The target is a DUF1871 domain-containing protein from Bacillales: MEEYILVKSIIDEWDPIGLLGLGCPDDEYLPEIRDIVALLPHAKSVDELALRIRQVFIKWFEEFLSIEKCYPVALKIWEAAKKT

The starting binder is a nanobody, numbered sequentially along its chain: QVQLQESGGGLVQPGGSLRLSCAASGFTSSVIELSWVRQAPGEGREWVSYIRVKNGYIYYARSVKGRFTIARDNVKNTLYLLMDSLKSDDTAVYYCARITDDEDLGKPEAHWGQGTQVTVSS

The two are predicted to dock like this:
């Protein structure tokens, strides 16, 4: 699905835990990407999307990413999803 | 001084079973991921399975799913790979790996064992 490919490219480039930079499998972030794709149609703003992305990574890694780190990624996903 | 030591490899017939072990010592940083990675001659590395330490999420490569089982023993600080229904394509050196937090730089670091040979031949 196009949303999956879109979100995957953005999340993998971001690599917030650093696992892809170490050479881990290219589907390392599959659970996070799946959750983000599922929530994307329901987010009403970039700010909400940023908070939801942060919560996804807490769920799967128990990693507390700052909202400031999540906002640029949320913006990229938001802008890309509007074009499709 | 961090150390990882694999054991349990060997020669086995197709359809056979093996259990690999990886004993760890000297780790002081938080561990993010515990992995088994294999490399056949002339091939790149393939992640076979991993556990995410913080929530227990387990990954298996499609080529081994249903045949291999990853397990850990926190008391012995040991990671296991239970391999059933072995095939010739499973022949490789099997490495355990640990990915840790780097407290100083906030980026991850990978630590590798020396590897144990698994050979599946008729």
């Amino acid at each position: 699905m196009e949303e999956y490919i879109l979100v995957k490219s953005i999340i993998d480039e971001w690599d917030p835990i650093g696992l892809l930079g170490l050479g881990c499998p290219d589907d390392e972030y599959l659970p996070e990407i799946r959750d983000i794709v599922a929530l994307l149609p329901h987010a009403k703003s970039v700010d909400e999307l940023a908070l939801r992305i942060r919560q996804v990574f807490i769920k799967w890694f128990e990693e507390f990413l700052s909202i400031e780190k999540c906002y640029p990624v949320a913006l990229k996903i938001w802008e890309a999803a509007k074009k499709t | 001084q961090v150390q990882l030591q694999e054991s349990g490899g060997g020669l086995v017939q197709p359809g056979g079973s093996l259990r690999l072990s990886c004993a760890a010592s000297g780790f002081t940083s938080s561990v993010i991921e515990l992995s088994w990675v294999r490399q056949a001659p002339g091939e790149g590395r393939e992640w076979v399975s991993y556990i995410r330490v913080k929530n227990g999420y387990i990954y298996y490569a499609r080529s081994v799913k249903g045949r291999f089982t990853i397990a850990r023993d926190n008391v012995k600080n040991t990671l296991y790979l239970l391999m059933d229904s072995l095939k010739s394509d499973d022949t490789a050196v099997y490495y355990c790996a640990r990915i840790t937090d780097d407290e100083d730089l906030g980026k991850p670091e990978a630590h590798w064992g020396q590897g144990t040979q698994v050979t599946v031949s008729s």

Every structure and outcome described here is predicted by computation rather than measured.

Problem: What happens when the binder changes N to L at position 55 in CDR2, along with E to I at 103 and A to I at 110 in CDR3?

Solution: The variant outperforms the start in silico and becomes the current lead. L55 gives up hydrogen bonds to the backbone of target K59 and W60 but rests against both, while binder K54 gains a bond to the K59 backbone. Positions 103 and 110 make little contact, which points to CDR2, though no replacement is isolated.

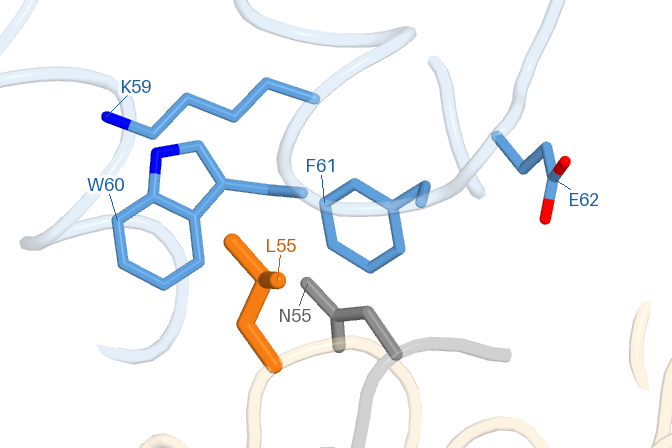
N to L at 55 beside target K59 to E62, with the old side chain gray, the new one orange and the target blue. Throughout, dashed lines are the polar contacts of just the one model drawn; the text counts only contacts that most of the models share.

Problem: How does K to E at position 54, in CDR2, fare?

Solution: It is predicted to weaken binding sharply and is dropped. The lysine hydrogen-bonds to the backbone of target I58 and K59 and lies against E62; with glutamate, no reliable complex emerges. An acid probably suits neither the carbonyls at this helix end nor the nearby negative charge.

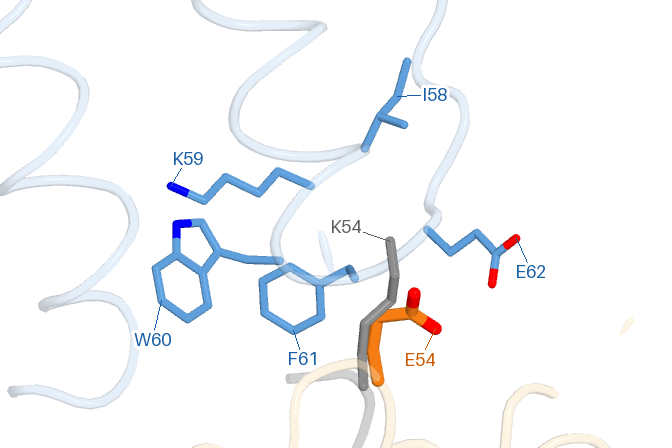
K to E at 54 beside target I58 to E62.

Problem: What about I to W at position 32, in CDR1?

Solution: This step underperforms badly in silico, so isoleucine stays. I32 sits against target F61, whereas the tryptophan variant cannot be placed with confidence, perhaps because its ring is too bulky.

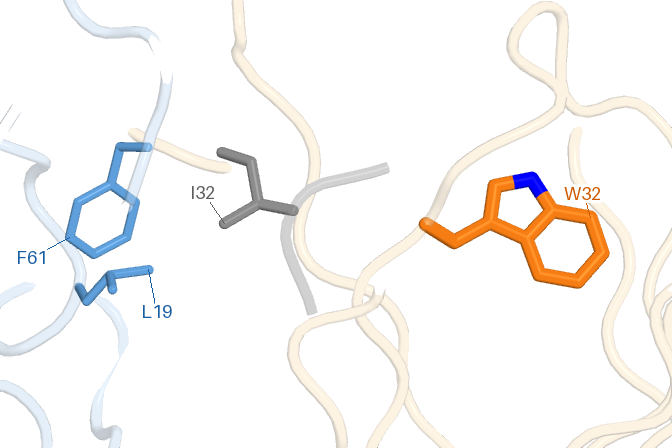
I to W at 32, laid onto the earlier pose, near target L19 and F61.

Problem: What follows from P to T at position 108, in CDR3?

Solution: The replacement is predicted to strengthen binding and is kept. Proline touches target G18 and L22; threonine retains L22 and adds a hydrogen bond to the I17 backbone. Proline cannot donate such a bond, which may explain the gain.

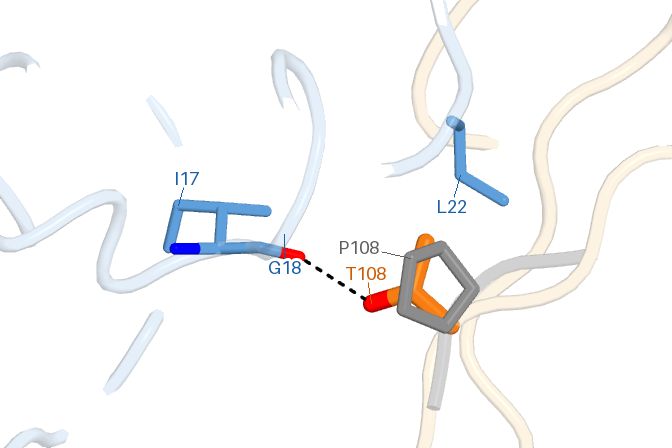
P to T at 108 with target I17, G18 and L22.

Problem: Suppose CDR2 takes both R to K at position 52 and Y to M at 59?

Solution: The pair underperforms in silico and is set aside. R52 forms salt bridges with target E28 and E32, but lysine keeps only the second. Position 59 shifts from target P25 to D27, and binder Y50 trades its bond to E28 for bonds to D27. A looser hold on E28 is a plausible cause.

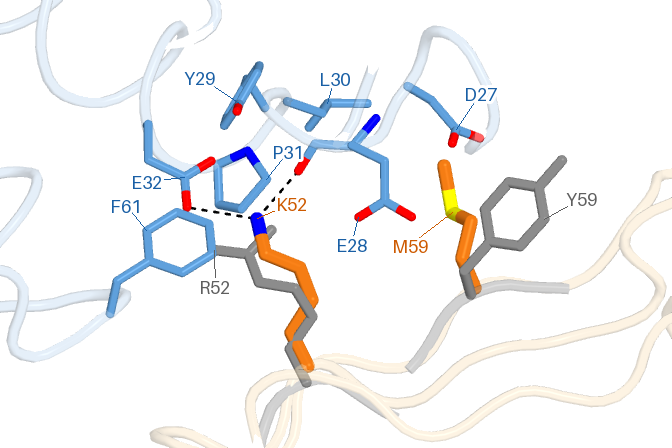
R to K at 52 and Y to M at 59 near target D27 to E32 and F61.

Problem: What does Y to R at position 50, in CDR2, do?

Solution: Binding is predicted to strengthen, making this the current lead. Tyrosine offers target E28 a hydrogen bond, while arginine forms salt bridges with both D27 and E28 and still touches P25. Binder Y59 also moves onto D27 and bonds to the E28 backbone. Positive charge appears well matched to this acidic patch.

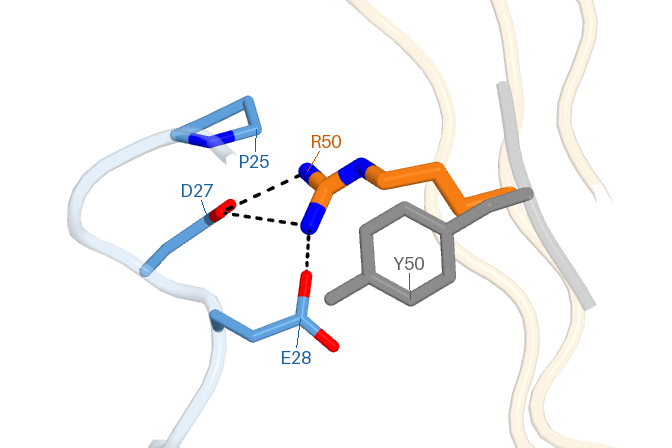
Y to R at 50 with target P25, D27 and E28.

Problem: And K to Y at position 54?

Solution: It is predicted to weaken binding, so lysine remains. The ring lies against target W60, F61 and E62, but lysine's hydrogen bonds to the backbone of I58, K59 and F61 disappear. Packing alone seems a poor substitute.

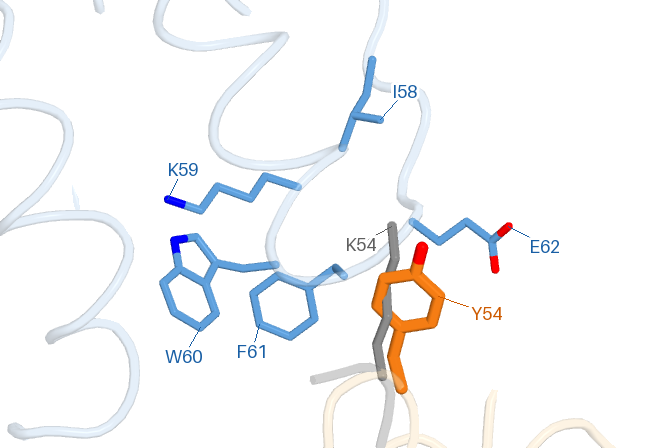
K to Y at 54 beside target I58 to E62.

Problem: Where does D to Y at position 101, in CDR3, leave the design?

Solution: Predicted binding is about the same, and aspartate stays. Tyrosine removes a negative charge near target E63 and reaches F64, as binder I32 now does. Binder K54 loses its bond to the target K59 backbone, possibly offsetting those gains.

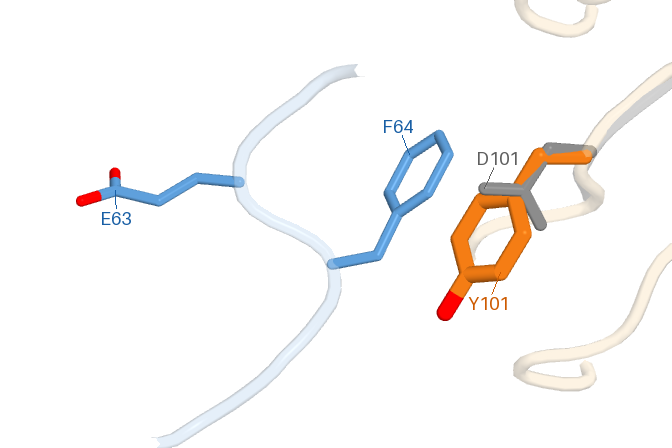
D to Y at 101 with target E63 and F64.

Problem: What comes of combining K to R at position 54 with L to S at 55?

Solution: The combination underperforms in silico and is discarded. Arginine keeps the charge but loses the backbone bonds, touching only target E62, and serine retains W60 but not K59. Charge alone may be insufficient at 54, although either replacement could be responsible.

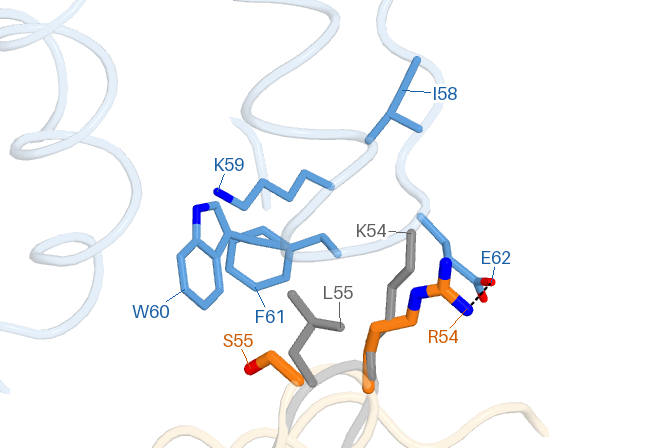
K to R at 54 and L to S at 55 beside target I58 to E62.

Problem: How do K to Y at position 54, Y to R at 59 and, in CDR3, E to W at 109 behave together?

Solution: They are predicted to weaken binding greatly, and none is kept. No dependable pose remains to inspect. The step removes the lysine bonded to the target backbone and the tyrosine lying on target D27 and E28, whereas E109 only grazes L22. Y54 is already unfavorable alone, and the others may compound the loss.

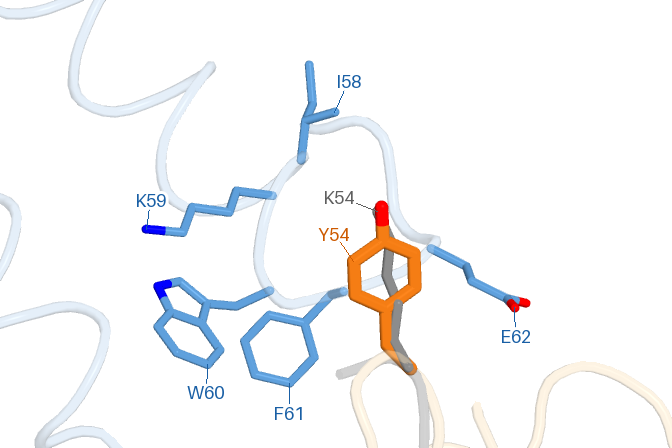
K to Y at 54, overlaid on the earlier pose, beside target I58 to E62.

Problem: What if the step is R to Y at position 50, Y to H at 59 and D to N at 101?

Solution: This variant underperforms the current lead in silico and goes no further. H59 hydrogen-bonds to target D27 and N101 to E63, but R50's salt bridges and Y59's bond to the E28 backbone vanish. The new bonds apparently do not compensate.

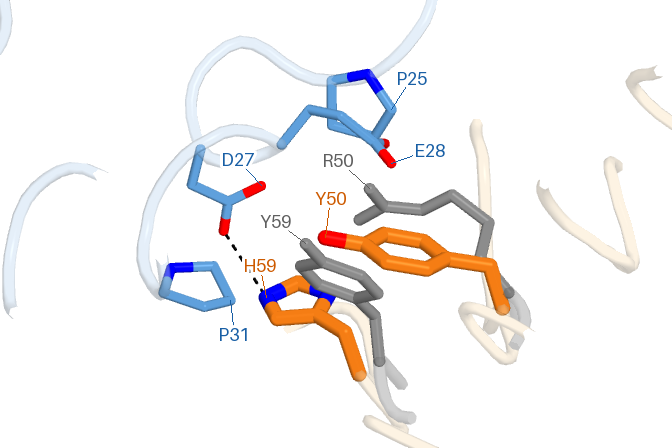
R to Y at 50 and Y to H at 59 near target P25, D27, E28 and P31.

Problem: What results from D to Y at position 101 together with T to A at 108?

Solution: The pair outperforms the current lead in silico, and both carry forward. Y101 removes the like charge near target E63 and settles against I17 and F64, with binder I32 also reaching F64. A108 keeps target L22 and bonds to I17 backbone to backbone, so threonine's hydroxyl seems dispensable. Y101 alone is neutral and A108 is never tried alone, so the gain could come from alanine or from the pairing.

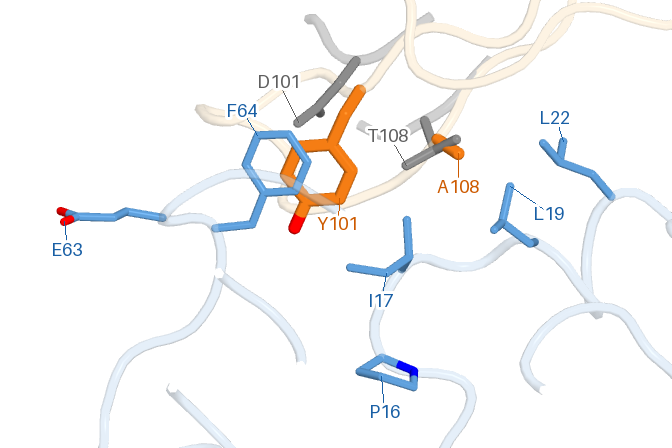
D to Y at 101 and T to A at 108 near target I17, L22, E63 and F64.

Problem: What is the effect of Y to A at position 101?

Solution: Binding is predicted to weaken, so tyrosine is retained. Alanine loses target I17 and scarcely reaches F64, and binder I32 loses F64 too. The ring likely completes a small hydrophobic cluster.

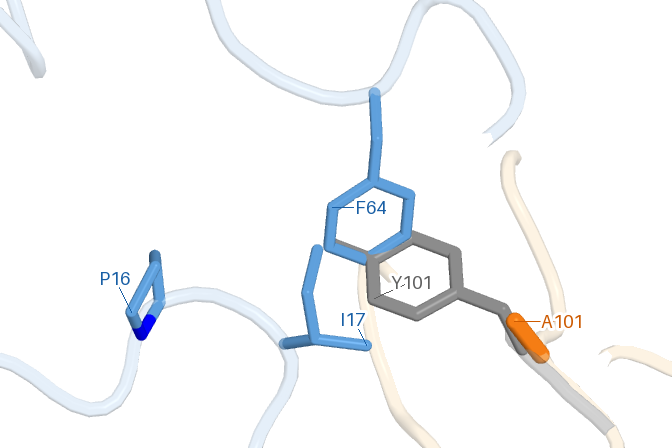
Y to A at 101 with target P16, I17 and F64.

Problem: How does the design respond to E to L at position 33 in CDR1, R to Y at 50 and A to P at 108?

Solution: It underperforms by a wide margin in silico, and the current lead stands. The variant has no trustworthy placement. Leucine removes an acid near target E28, but tyrosine cannot form R50's salt bridges, and proline lacks a backbone NH to offer target I17. Those losses may dominate, leaving leucine's own effect unknown.

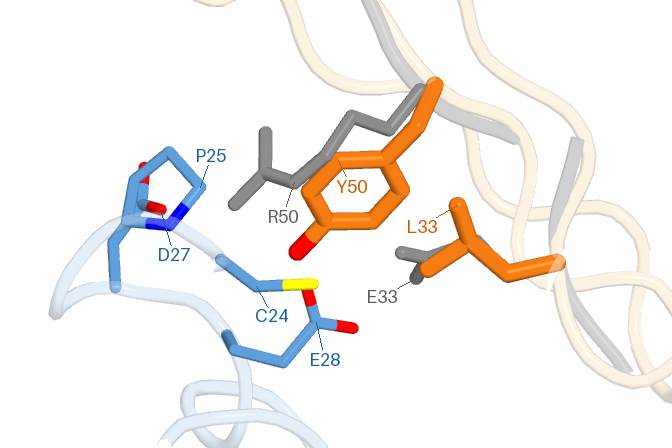
E to L at 33 and R to Y at 50, laid onto the earlier pose, near target C24, P25, D27 and E28.

Problem: What happens with E to Y at position 109?

Solution: Predicted binding is essentially unchanged, and glutamate stays. Either side chain merely brushes target L22. Binder A108 loses its backbone bond to target I17, and the contacts do not explain why this costs so little.

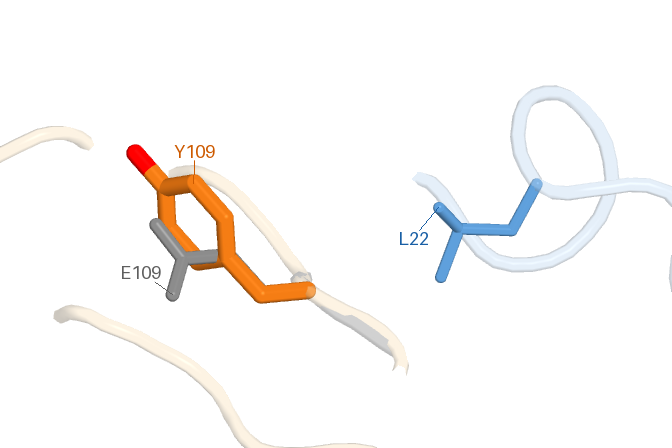
E to Y at 109 beside target L22.

Problem: What do R to Y at position 50, K to Y at 54 and L to S at 55 produce?

Solution: Together they are predicted to weaken binding severely and are rejected. Y50 hydrogen-bonds to target E28 without salt bridges, Y54 touches F61 and E62 without backbone bonds, and S55 keeps only W60. Binder I32 also loses target F61 and F64. Disturbing several anchors at once probably explains the size of the drop.

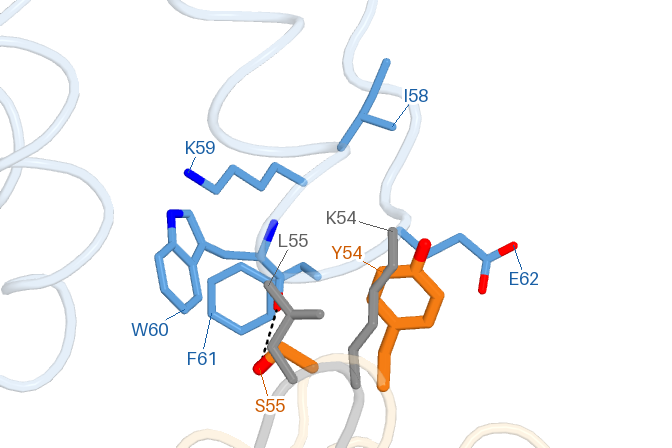
K to Y at 54 and L to S at 55 beside target I58 to E62.

The best design carries R50, L55, Y101, I103, A108 and I110, and far outperforms the start in silico, with a confidently predicted interface: QVQLQESGGGLVQPGGSLRLSCAASGFTSSVIELSWVRQAPGEGREWVSRIRVKLGYIYYARSVKGRFTIARDNVKNTLYLLMDSLKSDDTAVYYCARITYDIDLGKAEIHWGQGTQVTVSS

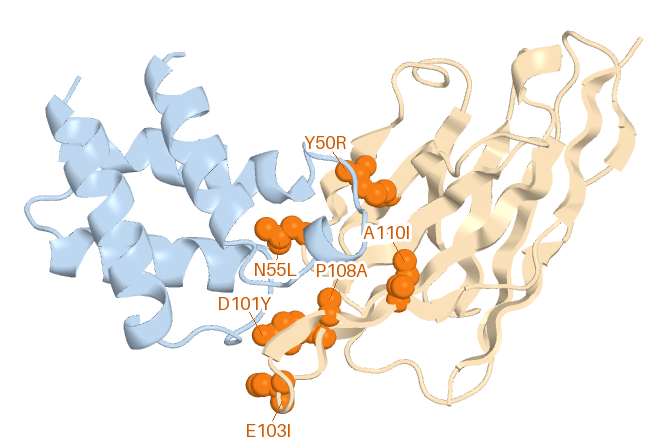
The final complex, with the target pale blue, the binder pale orange and side chains that differ from the start as orange spheres.

The predictions favor arginines at binder positions 50 and 52 facing target D27, E28 and E32, with Y59 alongside. At 54 they favor lysine, which bonds to the backbone of target I58, K59 and F61. Nonpolar and aromatic side chains surround these anchors: binder L55 and Y57 on target W60, I32 on F61 and F64, and Y101 on I17 and F64. Position 108 suits a small residue with a free backbone NH. Binder W47 and I99 also contact the target but are never varied.

The same predictions argue against acid or tyrosine at 54, tryptophan at 32, alanine at 101, proline at 108, and giving up salt bridges to the target's acidic patch.